The target was an ABM domain-containing protein from Mycobacteriaceae.

Target sequence: MSTFAVLGALTCVPGVREQVLVLVDAHRTRSLVEPGTVQFEVLVPRHQEDTVYMYEVYADEHAFAAHVNGASLARVTEETAGMITTLVANSVTVIDVTGLAAGPT

Starting nanobody, numbered sequentially rather than by an antibody scheme: QVQLVESVGGLVQPGDSLRLSCAASGPTFFIQMMAWFRQVPGKEREFVSHITRDGSTNYADSVEGRFTISRDSAKRTVYLQMNTLAPEDTAAYYCAAAVVNIDSYDNPDLYNSWGQGTLVTVSS

Predicted starting complex, target first:
């Protein structure tokens, strides 16, 4: 029932973020046609030059398992080799605070 | 592609210790967790232990207190120190890597890179 979400942050080698964004956007496009990919957003912070954020939503853990074992992730991992200094990526829970904090029934 | 190579395992006696290593190469910056799984022929792969990028660890109940996972400072090699080995620890041991730190760390389907496996035999 629960969707499966991922929040990621890449730190690029200085000066190559635009090249990384081209590759990550292609990965986004390929991911969105994979069964069970619900959402894939690529974001950049307004005040940092080398960071790329990703927010991804999958229908379930099985869809995410298929994604991480899929061809698109393998491809972008190879294409960005040498362009990334760090990646932090975590599974996350999407909180509906309206439903949680709505007060008494 | 990330490539993972396990050290040679071995044949040991009950009560012995053995240390396995797993060296990662290629685009290793994408690795968020590394893990050890094991498999007895005819059975599914069983989680042993994992370590996250920030150093958090978890262990299967069957090995906790006897096995220790660690890594080198470059975060390219992970180790499994196996103490107080018993016949039930006999298995092929596999190193695995995942690109996301995930709470379902014991699900092998969430690991996208795997070593070839190394046999550990504990005689009875």
């Amino acid at each position: 029932m629960s969707t499966f979400a991922v929040l990621g942050a890449l730190t690029c080698v200085p000066g190559v973020r635009e090249q990384v964004l081209v590759l990550v956007d292609a990965h986004r496009t390929r991911s969105l046609v994979e069964p069970g990919t619900v959402q894939f957003e690529v974001l950049v912070p307004r005040h940092q030059e080398d960071t790329v954020y990703m927010y991804e939503v999958y229908a379930d853990e099985h869809a995410f398992a298929a994604h991480v074992n899929g061809a698109s992730l393998a491809r972008v991992t190879e294409e960005t080799a040498g362009m990334i200094t760090t990646l932090v990526a975590n599974s996350v829970t999407v909180i509906d605070v309206t439903g949680l904090a709505a007060g008494p029934t | 592609q990330v490539q993972l190579v396990e050290s040679v395992g071995g044949l040991v006696q009950p009560g012995d210790s053995l240390r396995l290593s797993c060296a990662a190469s290629g685009p290793t910056f994408f690795i968020q967790m590394m893990a050890w799984f094991r498999q007895v022929p005819g059975k599914e792969r069983e989680f042993v232990s994992h370590i996250t990028r920030d150093g958090s660890t978890n262990y299967a109940d069957s090995v906790e207190g006897r096995f220790t996972i660690s890594r080198d400072s470059a975060k390219r090699t992970v180790y499994l120190q196996m103490n107080t080995l018993a016949p039930e620890d006999t298995a092929a041991y596999y190193c695995a890597a995942a690109v996301v730190n995930i709470d379902s760390y014991d699900n092998p389907d969430l690991y996208n890179s795997w070593g070839q496996g190394t046999l550990v035999t504990v005689s009875s």

All structures and binding outcomes here were estimated by computation, and none was measured.

## Design 1

Once Phe29Leu + Phe30Leu + Val100Ile + Asn107Asp was introduced, the predicted interaction was severely undermined relative to the parent, the starting nanobody. No reliable pose emerged. In the parent, both CDR1 phenylalanines lay against target Ile84, Val100 nestled among target Val6, Phe64, Ala89 and Asn90, and Asn107 hydrogen-bonded to target Glu61. An aspartate might have repelled that glutamate, but no single substitution could be blamed.

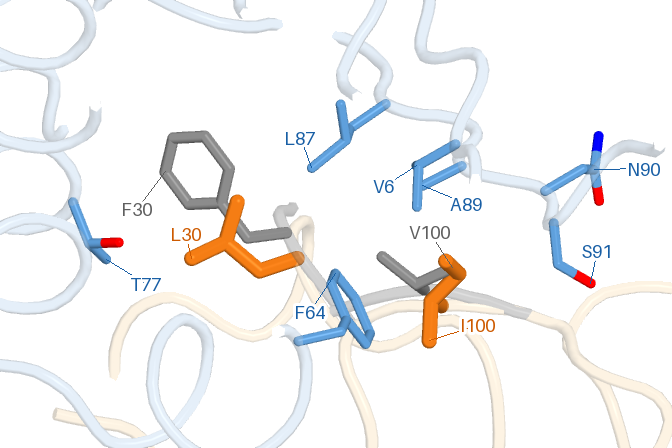
Val100Ile and Phe30Leu near target Val6, Phe64, Thr77 and Leu87, with old side chains gray, new ones orange and target residues blue. These views use one predicted model apiece and draw its polar contacts as dashes; the description keeps to bonds found in a majority of the models.

## Design 2

Tyr111Arg rendered the binder far less potent in the prediction, with no dependable pose. The CDR3 tyrosine had only grazed target Asn69, so its contacts did not explain the loss. Its ring may have supported the loop's shape.

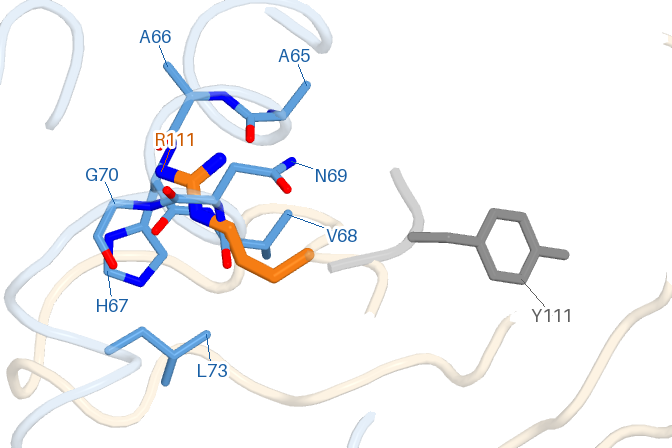
Tyr111Arg laid onto the parent's pose, near target Val68, Asn69 and Leu73.

## Design 3

Within CDR1, Pro27Ala left predicted affinity essentially unaltered. Proline had rested against Thr77 on a target helix, which alanine only brushed. Neither that contact nor proline's rigidity seemed essential, and the parent was kept.

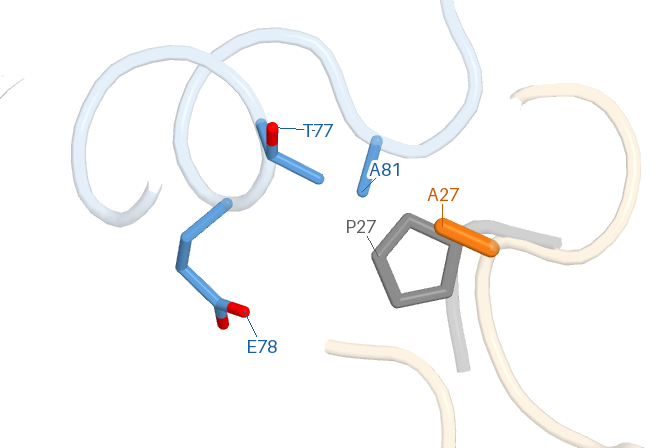
Pro27Ala beside target Thr77, Glu78 and Ala81.

## Design 4

The expected effect of Asn101Gln + Ile102Leu + Ser104Phe + Leu110Ser on affinity was highly detrimental, and the binder could not be placed reliably. In the parent's CDR3, Asn101 had paired backbone to backbone with target strand residues Ala89 and Ser91, while Ile102 touched target Phe4. Ser104 had hydrogen-bonded to target Glu61, and Leu110 had covered target Phe64 and Ala65. Removing both a hydroxyl and a hydrophobic contact from beside that helix plausibly contributed.

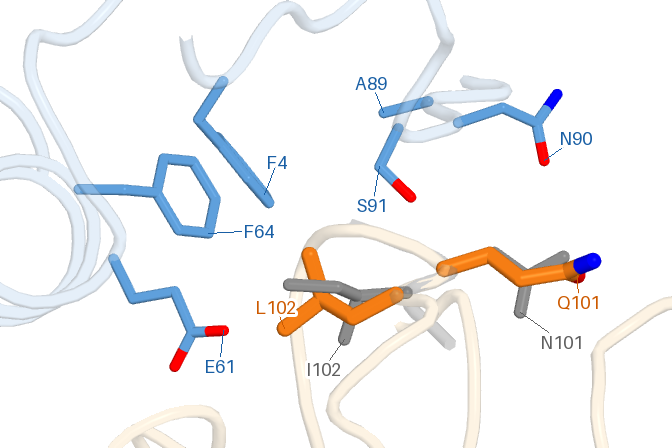
Asn101Gln and Ile102Leu near target Phe4, Ala89, Asn90 and Ser91.

## Design 5

Modelling placed Phe29Arg + Ile102Leu + Asn107Ser + Tyr111Glu far below the parent, without a trustworthy pose. Arginine put a charge where Phe29 had met the hydrophobic target Ile84, and serine may have been too short to replace Asn107's bond to target Glu61. Losing Tyr111, already costly in design 2, was another possible cause.

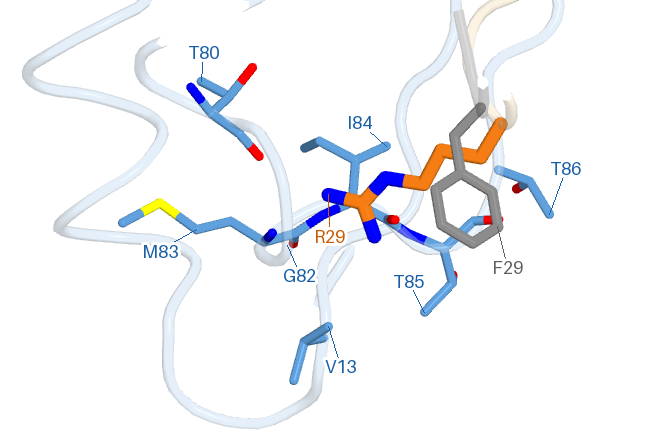
Phe29Arg laid onto the parent's pose, near target Met83, Ile84 and Thr85.

## Design 6

With Gln32Phe in CDR1, the computed interaction was greatly weakened and the pose became uncertain. Glutamine had lain along the target strand, hydrogen-bonding to the backbone of Leu87 and Ala89. A phenyl ring cannot make those bonds and may also have been too bulky.

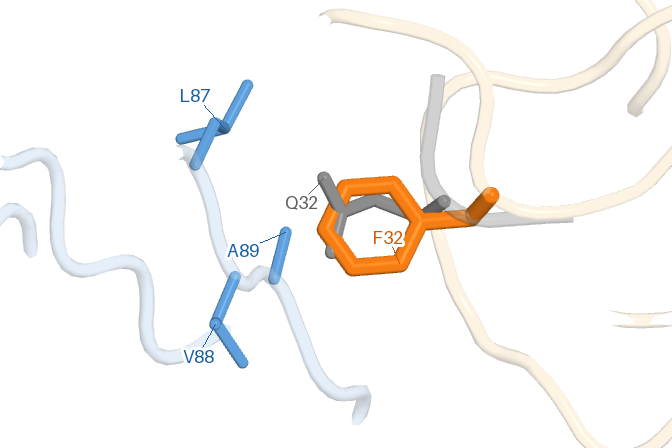
Gln32Phe beside target Leu87, Val88 and Ala89.

## Design 7

Arg53Lys left the binder's predicted potency about the same and was not carried forward. The CDR2 arginine had made only glancing contact with target Leu87, whereas lysine hydrogen-bonded to its backbone. That gain was perhaps offset as binder Gln32 lost its packing against target Leu87, and binder Leu110 against target Phe64.

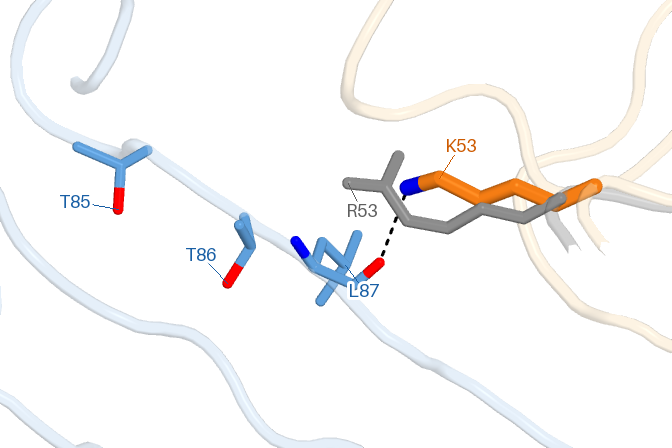
Arg53Lys beside target Thr85, Thr86 and Leu87.

## Design 8

Within CDR3, Asp103Thr decreased predicted affinity. Aspartate had sat near the similarly negative target Glu61, while neutral threonine just skimmed target Ser91. Packing against that serine passed from binder Ile102 to Val100. These contacts did not clearly explain the decline, since relieving a charge repulsion would ordinarily help.

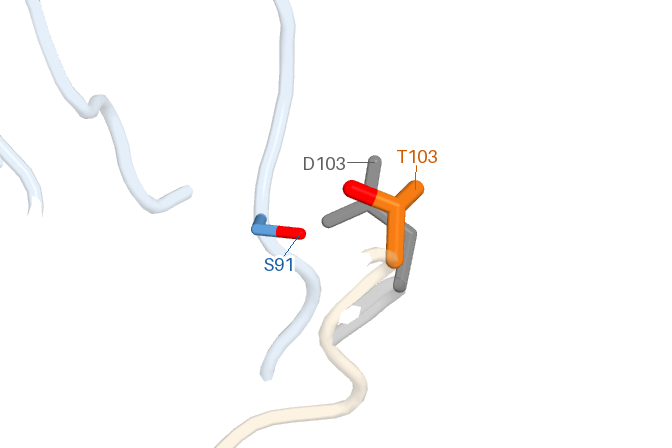
Asp103Thr beside target Ser91.

## Design 9

The computed effect of Phe29Leu + Asp103Tyr + Asn107Ile + Asn112Gln on affinity was strongly detrimental. Leu29 spread across target Ile84, Thr85 and Thr86, and Tyr103's backbone bonded to target Ser91. However, Ile107 could not hydrogen-bond to target Glu61, Gln112 lacked asparagine's bond to the target Val68 backbone, and binder Ile102 came away from target Phe4 and Ser91. The losses apparently outweighed the gains.

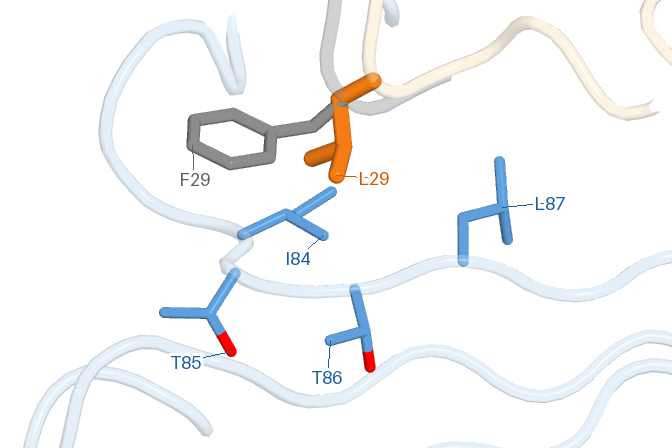
Phe29Leu beside target Ile84, Thr85 and Thr86.

## Design 10

The prediction put Asn107Pro below the parent. The hydrogen bond to target Glu61 gave way to a faint contact, suggesting that a donor was useful here. Proline may also have distorted CDR3, since binder Ile102 lost its hold on target Phe4 and Ser91.

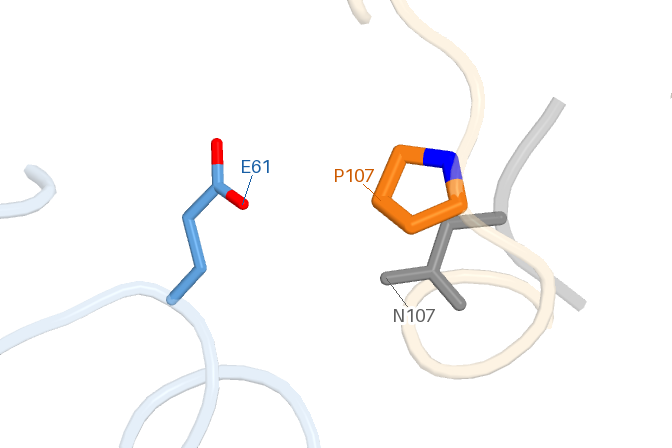
Asn107Pro beside target Glu61.

## Design 11

Once Val99Phe was made in CDR3, the predicted interaction was strengthened, and this design became the parent. Valine had leaned on target Leu73, whereas phenylalanine lightly touched target Thr77, Leu87 and Ala89. Binder Pro27 traded target Thr77 for Ala81, and binder Phe29 gained target Ala81 and Thr86, although binder Ile102 lost contacts. The benefit may therefore have come indirectly, from a resettling of CDR1.

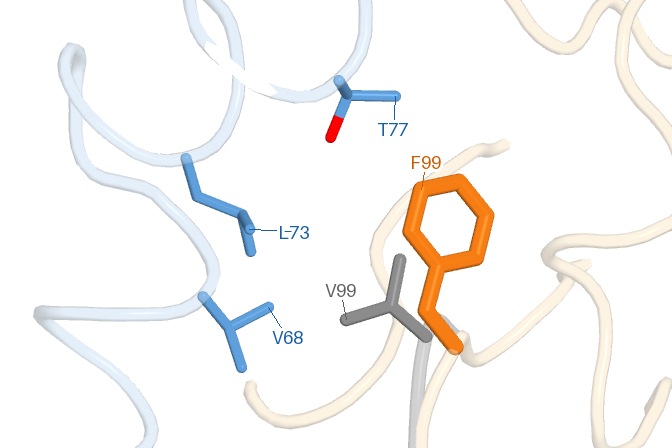
Val99Phe near target Val68, Leu73 and Thr77.

## Design 12

Ala98Arg + Phe99Val + Asn101Ser + Asp109Tyr rendered the modelled binder much less potent than its new parent, with no credible pose. It reversed the previous gain, replaced the asparagine that bonded to target Asn90, and altered the residue whose backbone bonded to target Asn69. Ala98 had made no lasting target contact, but a long arginine there might have crowded the base of CDR3.

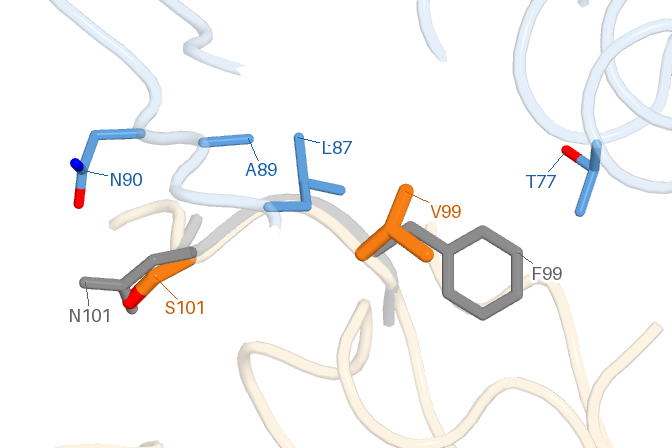
Asn101Ser and Phe99Val laid onto the parent's pose, near target Thr77, Leu87, Ala89 and Asn90.

## Design 13

Within the binder, Phe29Ser + Val100Ile + Asn101Ala + Ser104Leu increased predicted affinity, and all were carried forward alongside Phe99. The pose shifted. Where Asn101 had paired its backbone with target Ala89 and Ser91, Ala101 paired with Leu87 and Ala89, two residues along the same strand. Binder Asp103 now hydrogen-bonded to target Ala89, Asn90 and Ser91.

Ile100 lay against target Leu73 and Leu87, away from valine's site by target Val6 and Phe64. Leu104 gave up serine's bond to target Glu61 and covered target Phe4 and Ser91. Ser29 lost phenylalanine's contacts around target Ile84, while binder Arg53 gained a bond to the target Thr85 backbone. The substitutions probably acted together, as the new alignment gave both enlarged side chains hydrophobic partners.

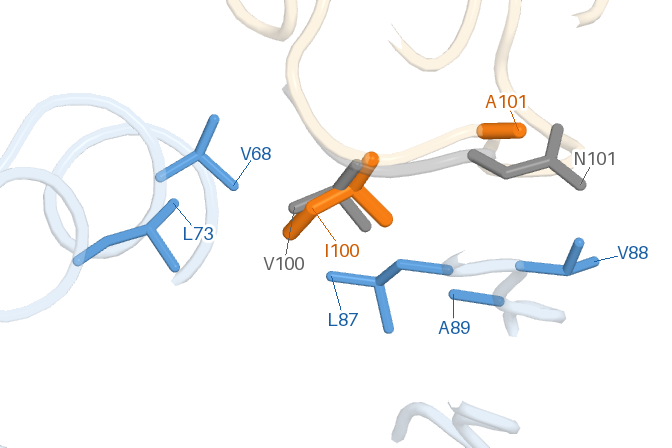
Val100Ile and Asn101Ala, with the old binder laid onto the new pose, near target Leu73, Leu87, Val88 and Ala89.

## Design 14

The expected effect of Gln32Ser on affinity was detrimental. Serine kept the hydrogen bond to the target Leu87 backbone but lost glutamine's packing against target Thr86 and Leu87. Together with design 6, this suggested that the position needed both reach and a polar tip.

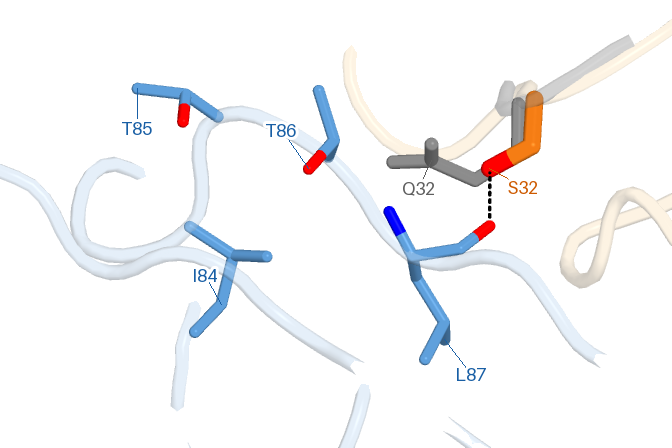
Gln32Ser beside target Thr85, Thr86 and Leu87.

## Design 15

Computation placed Met33Ile + Ser56Arg + Ile100Val + Ala101Asn below the parent. Binder positions 33 and 56 made no stable target contact before or after. The pose shifted again, with Val100 returning to target Val6 and Phe64, and Asn101 to target Ala89 and Ser91. Binder Arg53 lost its bond to target Thr85. This suggested that positions 100 and 101 helped set the alignment, although neither was changed alone.

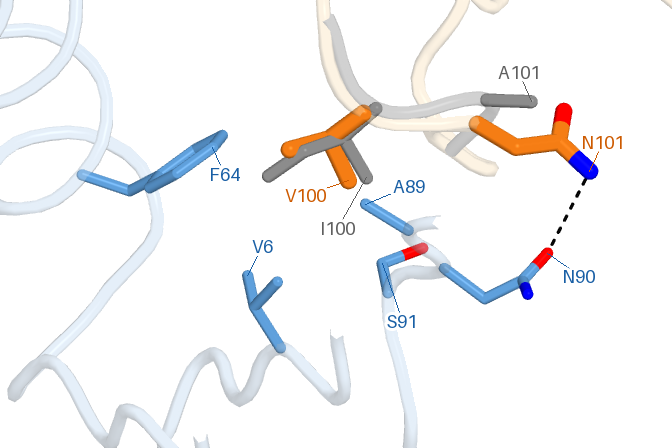
Ile100Val and Ala101Asn, with the old binder laid onto the new pose, near target Val6, Phe64, Ala89 and Ser91.

## Design 16

Once Phe30Asn + Leu104Ile + Asn107Asp + Asn112Leu was introduced, the predicted interaction was badly undermined. Asn30 bonded to the target Thr77 backbone but gave up the ring's packing against target Thr77 and Glu78. Asp107 turned a hydrogen bond with target Glu61 into a likely repulsion, and Leu112 lost the bond to the target Val68 backbone. Ile104 still met target Phe4, but binder Ile100 left target Leu73. New hydrophobic contacts elsewhere apparently did not compensate.

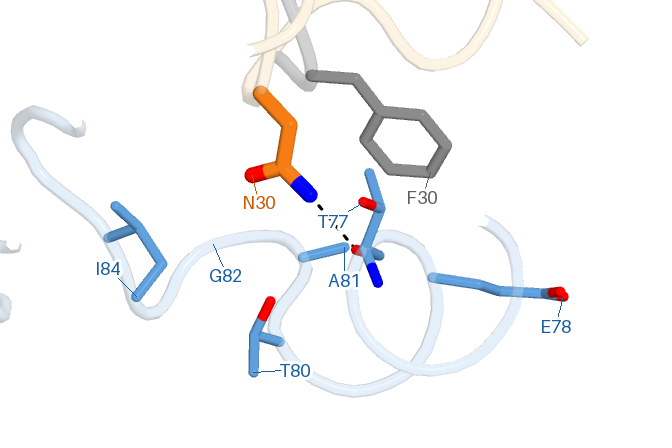
Phe30Asn near target Thr77, Glu78, Ala81 and Ile84.

## What the predictions favored

Design 13 was the best overall, carrying Phe29Ser + Val99Phe + Val100Ile + Asn101Ala + Ser104Leu. It had a confidently modelled interface and was predicted to bind far better than the starting nanobody.

Final sequence: QVQLVESVGGLVQPGDSLRLSCAASGPTSFIQMMAWFRQVPGKEREFVSHITRDGSTNYADSVEGRFTISRDSAKRTVYLQMNTLAPEDTAAYYCAAAFIAIDLYDNPDLYNSWGQGTLVTVSS

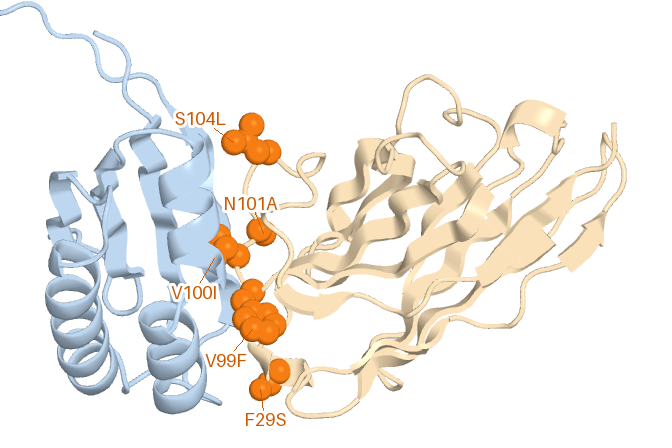
The final complex, with the target pale blue, the binder pale orange and side chains that differ from the start as orange spheres.

The predictions favored a CDR3 whose backbone, at Ala101 and Asp103, paired with the target strand at Leu87 and Ala89. Hydrophobic binder side chains surrounded that pairing: Ile100 against target Leu73 and Leu87, Ile102 and Leu110 against target Phe64, and Leu104 against target Phe4. Binder Phe30 covered target Thr77 and Glu78. Phenylalanine at binder position 99 was the only substitution that helped when made alone.

They also favored hydrogen-bonding amides on the binder: Gln32 reaching the target Leu87 backbone, Asn107 facing target Glu61 and, on less direct evidence, Asn112 meeting the target Val68 backbone. They disfavored phenylalanine or serine at binder position 32, proline and probably a negative charge at 107, and, in the starting pose, Asp103Thr and Tyr111Arg, even though those two original residues had looked dispensable from their contacts.